Fitting a minibinder to an acyltransferase surface

Arginine is the signature residue of this site on an acyltransferase from Thiohalomonas denitrificans. Its long side chain offers both a positive tip for salt bridges and a hydrocarbon stem for packing. All structures and outcomes here are computational predictions, not assay results.

Target sequence: MAYTDYTLGEHRELIGFGTADENRQIARSLAEQARRTIHIFTTDLDPAVFNQADFIEAIARMARSHSRARVTVLVQDSARAVNRGHRLVELARRLSSRVEIRKPVAEYSDLKETFMVADGRGYFHRIRPDRYEGQARFHDPLQCREYVHRFDEIWQRSHGDRELRRVHL

Starting minibinder: MKTLEEQYEDLEKQLDELFDKFENKEITIDEFEAEYEKLNNRLLDLGLAGKPSDKELFYKFYEKFWDVLEDAGDIDDAR

Here is the predicted structure of the unmutated complex.
Amino acid sequence: MAYTDYTLGEHRELIGFGTADENRQIARSLAEQARRTIHIFTTDLDPAVFNQADFIEAIARMARSHSRARVTVLVQDSARAVNRGHRLVELARRLSSRVEIRKPVAEYSDLKETFMVADGRGYFHRIRPDRYEGQARFHDPLQCREYVHRFDEIWQRSHGDRELRRVHL
Amino acid sequence: MKTLEEQYEDLEKQLDELFDKFENKEITIDEFEAEYEKLNNRLLDLGLAGKPSDKELFYKFYEKFWDVLEDAGDIDDAR
């Protein structure tokens, strides 16, 4: 399912999902419709979801469309992404004023969920790193407020991930 | 004691006054967005404190807030 019938900022219905492809298509659809902000909290930048060409193209297009567009990412464990290469990491290096990735401090290391929020209006949320089941809404600003608030609290205590800055020689 | 709707209307009035200052070039886009964020957070917190039966009232004012943010962005892009 491509989720092209769901409009960010309009469709309030709860969407249940359970596959990697559903995760990928929801993430792509949210990113394609976002205009101002994207917040991503995740364990490892799962490449099946976040290293897909159409997703990265959507992120890049959004980040370039406004001078104040921002994509902020918190990643618990970046080692696999760094060691194998990851398009979102490369994009953050090229567009560092618009796309920024940080690692949460160790006090938050037990948070293994993934969530993505677009414009503070729509989100998806996956509870477990070893399963793809989760929930999404394309319009729930109140739930998004709670995710963004948690994100911002962690973000302010986070810093650039040393592994993401390493040059592969 | 203000009703919930009166509290939303007060926020809307503050938003309109803020937008007027921006439109009249009394403040910059950066100053507008900083104050907008404070008002929008108050709006969202008011929505979170409401009952489920208040959701349509919240969405009415939320749509206005989003539209004003978009209008301010369009004006800034044109300048």

The 79-residue binder meets the target through its second and third helices. Each variant is built from and compared with the reference, the best design so far.

The first variant is G47M/Y62W. Binder G47 grazes target L142, while Y62 rests against target R121, H139 and P141. The modelled interface after these changes is plausibly far less stable. No reliable pose emerges; added bulk may be responsible, but neither change is isolated.

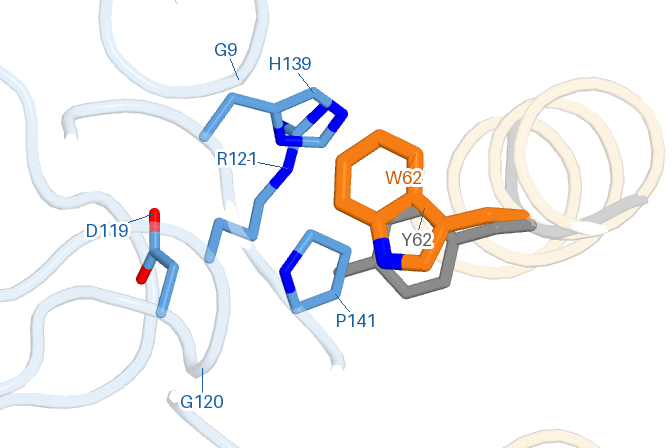
Y62W laid onto the reference pose near target R121, H139 and P141, with the old side chain gray, the new one orange and target residues blue. These views use one predicted model apiece and draw its polar contacts as dashes; only those that persist from model to model count as bonds in the text.

N41D/Y59E alters an asparagine hydrogen-bonded to target R145 and a tyrosine lying against target R12, H139 and P141. Where these changes are made, predicted affinity slips. D41 and E59 form salt bridges with target R145 and R12 respectively, but these apparently cannot replace the ring's packing.

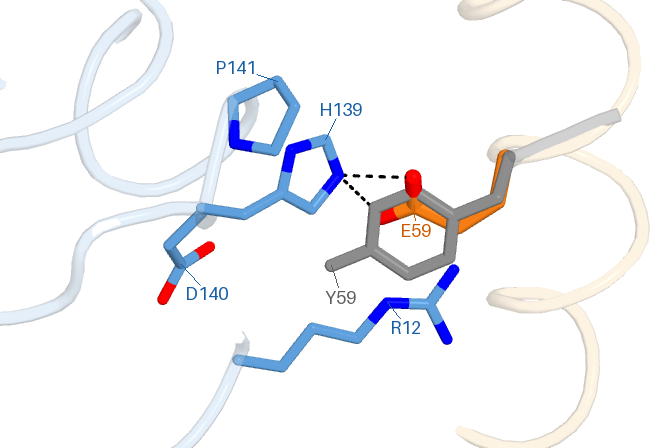
Y59E beside target R12, H139 and P141.

Y62M/E70R replaces the ring beside target P141 and a glutamate paired with target R35. Relative to the reference, it is predicted to bind far worse. No dependable pose is found, though repulsion between binder R70 and target R35 is a reasonable suspect.

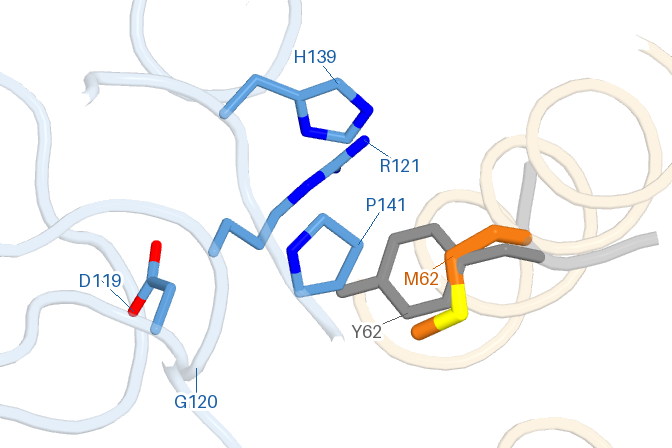
Y62M beside target R121, H139 and P141.

In D30E/E56P, the original aspartate brushes target R68 and the glutamate pairs with target R12. The binder's computed hold is essentially unchanged, and the reference stays. Neither new residue makes steady contact, but hydrogen bonds from binder Y62 and E63 to target R121 and H139 may compensate.

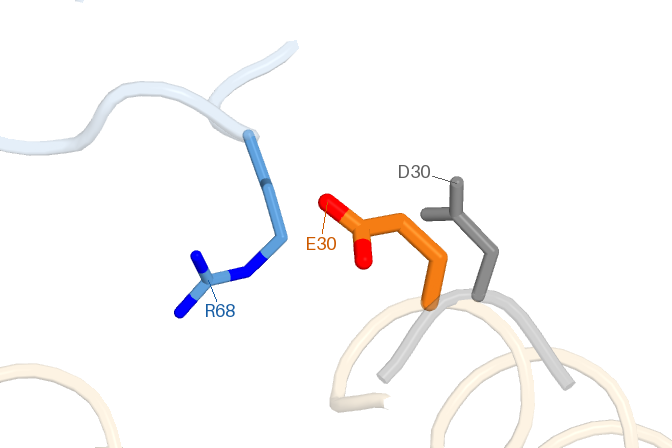
D30E beside target R68.

E33Q/E70R changes two glutamates, the first paired with target R36 and R68, the second with target R35. The resulting interface is predicted to be far less stable. Q33 and R70 only skim the target, suggesting that the lost salt bridges matter.

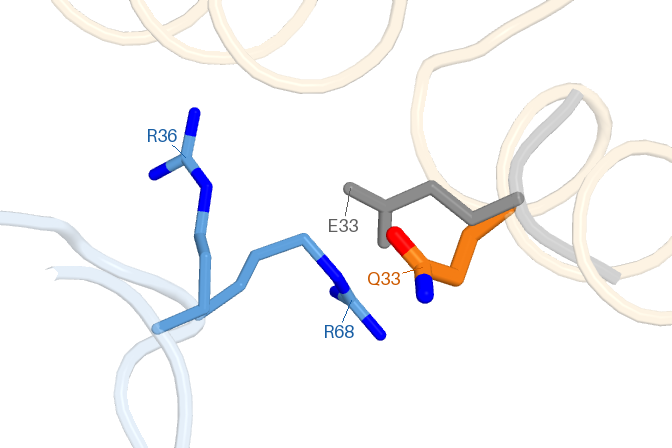
E33Q beside target R36 and R68.

E56A/G73R replaces the acidic partner of target R12 and a glycine just reaching target R36. Here the expected affinity falls. A56 has no steady contact, and R73 lies against target R36, where like charges probably repel.

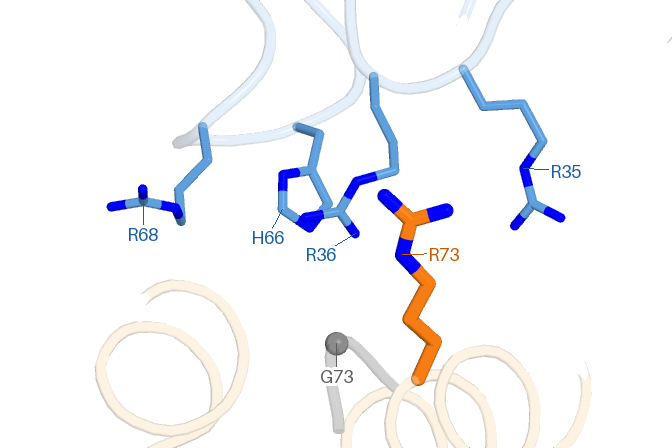
G73R beside target R35, R36, H66 and R68.

Y62H/E70M revisits the tyrosine against target R121, H139 and P141 and the glutamate paired with target R35. This variant is predicted to bind better and becomes the reference. H62 keeps contact with target P141, and M70 lies along target R35 and R36, although binder L48 leaves target E146. Methionine may suit the arginine stems, but either change could supply the gain.

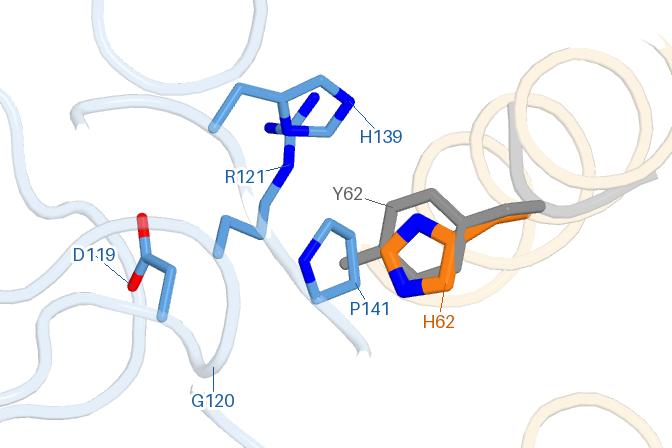
Y62H beside target R121, H139 and P141.

In I29Q/L48V, the isoleucine touches target R68 and the leucine touches target L142 and R145. With these changes, the modelled hold is about the same, and neither is kept. Q29 still meets target R68, while V48 makes only glancing contact and binder L44 leaves target P141. Both positions appear somewhat tolerant.

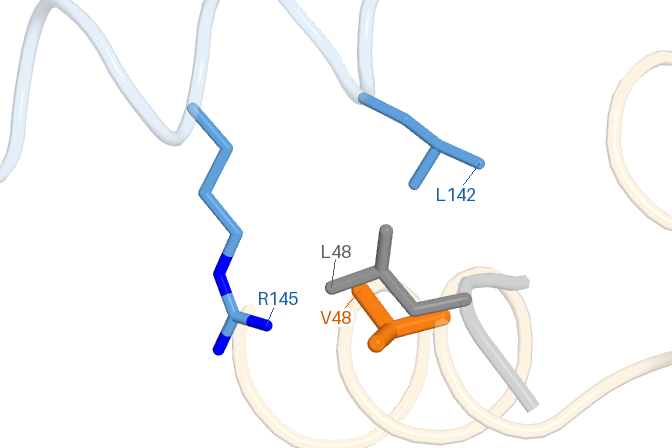
L48V beside target L142 and R145.

L44A/Y59E shortens a leucine covering target P141, L142 and R145 and removes the ring against target R12, H139 and P141. The computed interface is plausibly less stable. A44 reaches only target R145. E59 pairs with target R12 and binder K55 with target D140, but binder D45 and E56 lose their salt bridges. Reduced nonpolar packing probably contributes.

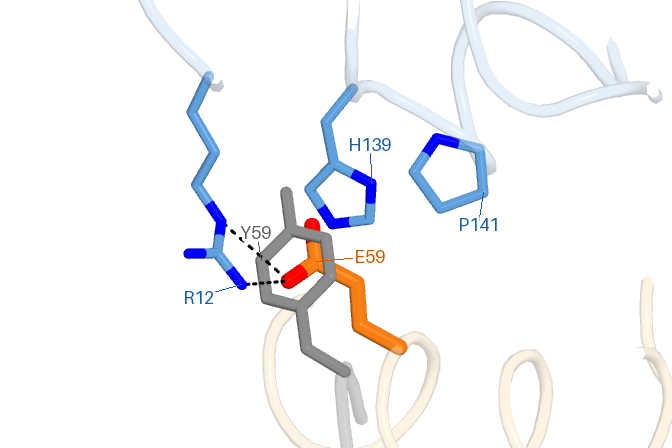
Y59E beside target R12, H139 and P141.

L44A/F58Y combines the same truncation with a change to the phenylalanine on target P141 and L142. Predicted affinity drops. Y58 preserves the ring's contacts, whereas A44 loses target P141 and L142, making the truncation the likelier cause.

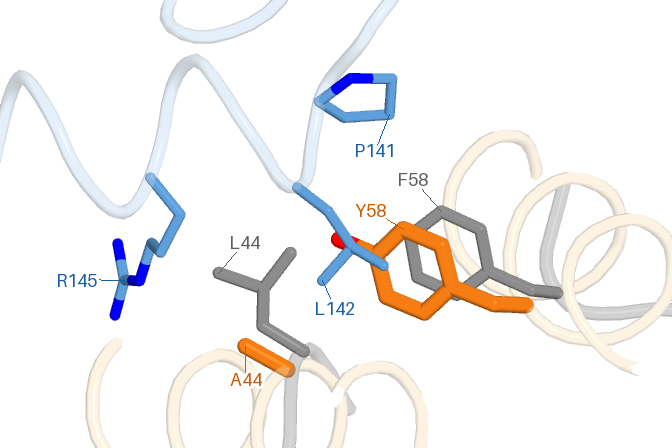
L44A/F58Y beside target P141, L142 and R145.

E33W/Y59K replaces the glutamate bridging target R36 and R68 and the tyrosine on target R12, H139 and P141. Relative to the reference, it is expected to bind worse. The binder adopts a different pose, with W33 against target R36, T37 and R68, and K59 reaching target E146 and H149. The original residues may help set the orientation.

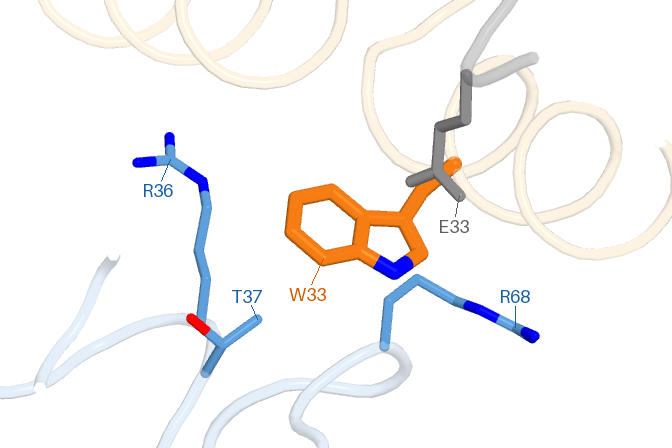
E33W beside target R36, T37 and R68.

Y59E/H62S exchanges two rings that both touch target P141. With this pair, the predicted hold loosens. E59 touches target R12 and hydrogen-bonds to target H139, while S62 scarcely reaches the proline. Leaving that nonpolar residue less covered is the likely cost.

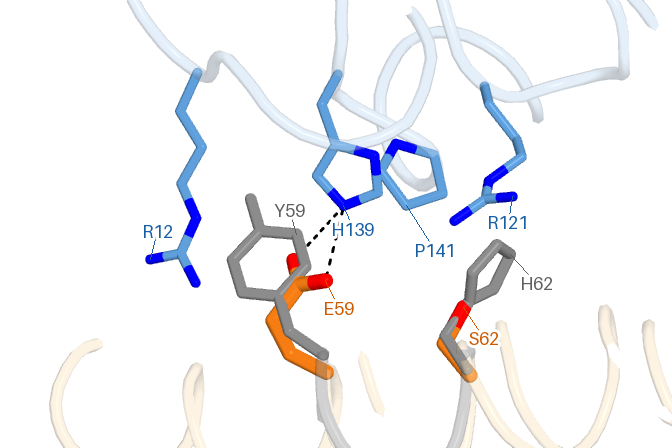
Y59E/H62S beside target R12, R121, H139 and P141.

E33K/W66V alters the acidic partner of target R36 and R68 and a tryptophan spanning target R36, D119 and R121. The modelled interface is plausibly far less stable. No trustworthy pose results, so charge repulsion and lost aromatic surface remain only possible explanations.

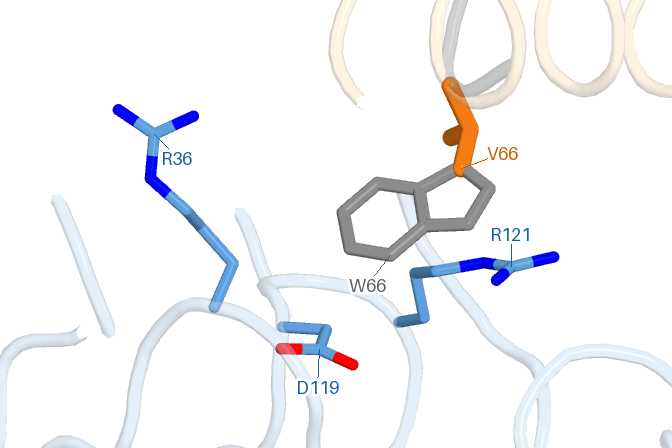
W66V laid onto the reference pose near target R36, D119 and R121.

E33Q/M70W changes that glutamate again, along with the methionine on target R35 and R36. Computed affinity falls sharply. Q33 hydrogen-bonds to target R68 without a salt bridge, W70 extends to target H66, and binder I29 and L44 lose some packing. The missing charge probably matters, although tryptophan's bulk may also contribute.

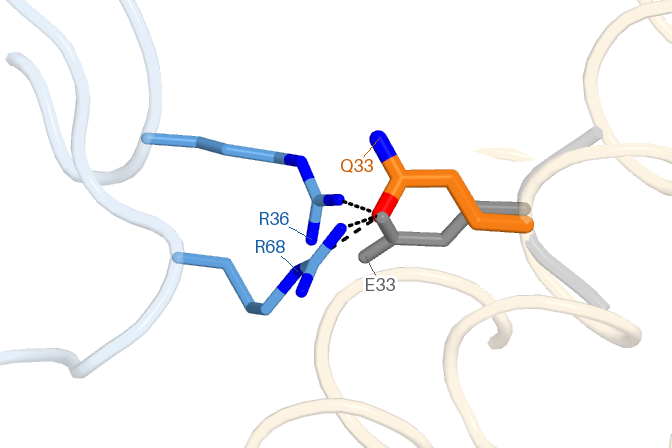
E33Q beside target R36 and R68.

In G73D/D76N, the glycine grazes target H66 and the aspartate grazes target S67 and R68. The variant is predicted to bind better than the reference and replaces it. D73 forms a salt bridge with target R36 and rests against target H66 and R68, while N76 hydrogen-bonds to target S67. Together these gains seem to outweigh the packing lost between binder L44 and target P141, and between binder W66 and target R36.

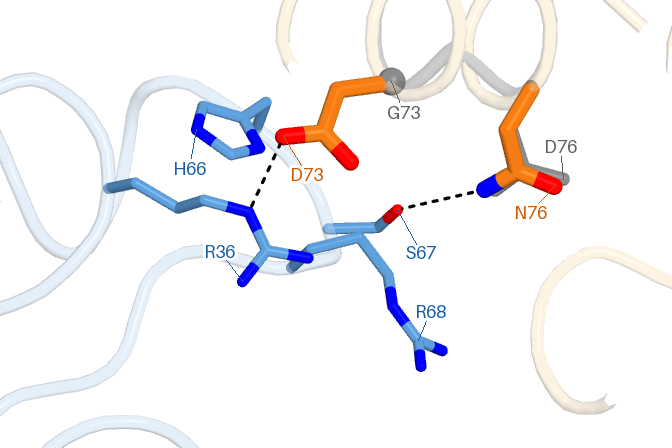
G73D/D76N beside target R36, H66, S67 and R68.

E56P/D73P replaces the acids paired with target R12 and R36. The expected hold loosens greatly, and no reliable pose emerges. Because E56P is tolerated alongside D30E, suspicion falls on D73P, which removes a charge and may distort the third helix.

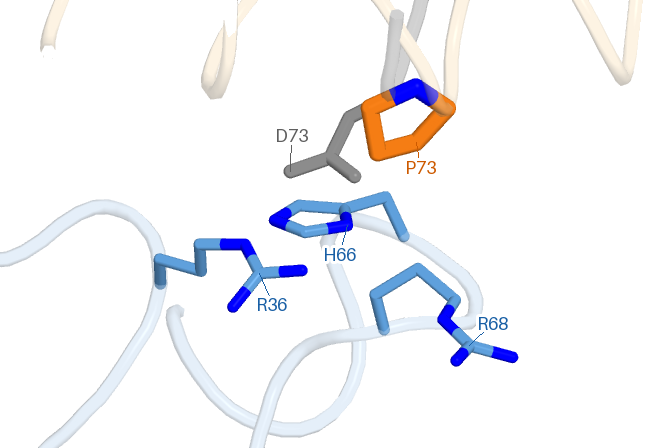
D73P laid onto the reference pose near target R36, H66 and R68.

The best design overall carries Y62H/E70M/G73D/D76N. Its interface is confidently modelled, and it is predicted to bind better than the starting design.

Final sequence: MKTLEEQYEDLEKQLDELFDKFENKEITIDEFEAEYEKLNNRLLDLGLAGKPSDKELFYKFHEKFWDVLMDADDINDAR

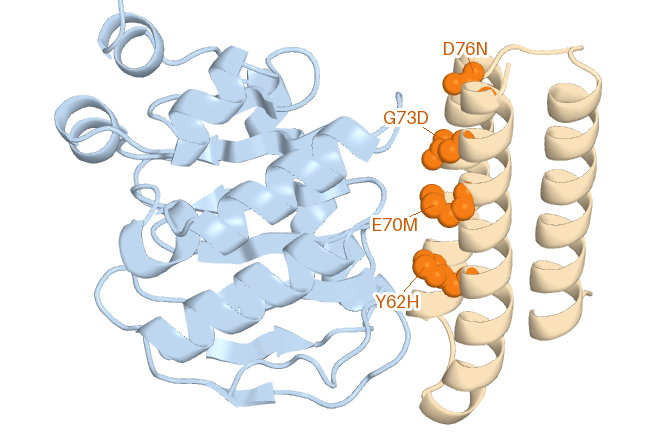
The final complex, with the target pale blue, the binder pale orange and the side chains of Y62H/E70M/G73D/D76N as orange spheres.

The predictions favor a binder that presents acids to target R36 and R68, through E33 and D73 with support from D30. Nearby, they favor flexible, nonpolar M70 along target R35 and R36, and polar N76 and D77 hydrogen-bonded to target S67. Around target P141, L142 and R145, they favor the packing of binder L44, F58, Y59 and H62, with the broad ring of W66 against target D119 and R121. Binder D45 and E56 add salt bridges to target R145 and R12, though the latter appears dispensable in some settings.

The changes to avoid, according to these predictions, are removing the charge at binder position 33, placing arginine at 70 or 73, introducing proline at 73, shrinking L44 or W66, and trading Y59 for a charged residue, even one that makes a new salt bridge. At position 62, histidine is the only replacement tried that appears in an improved variant. Since every variant pairs two changes, each of these single-position preferences remains an inference.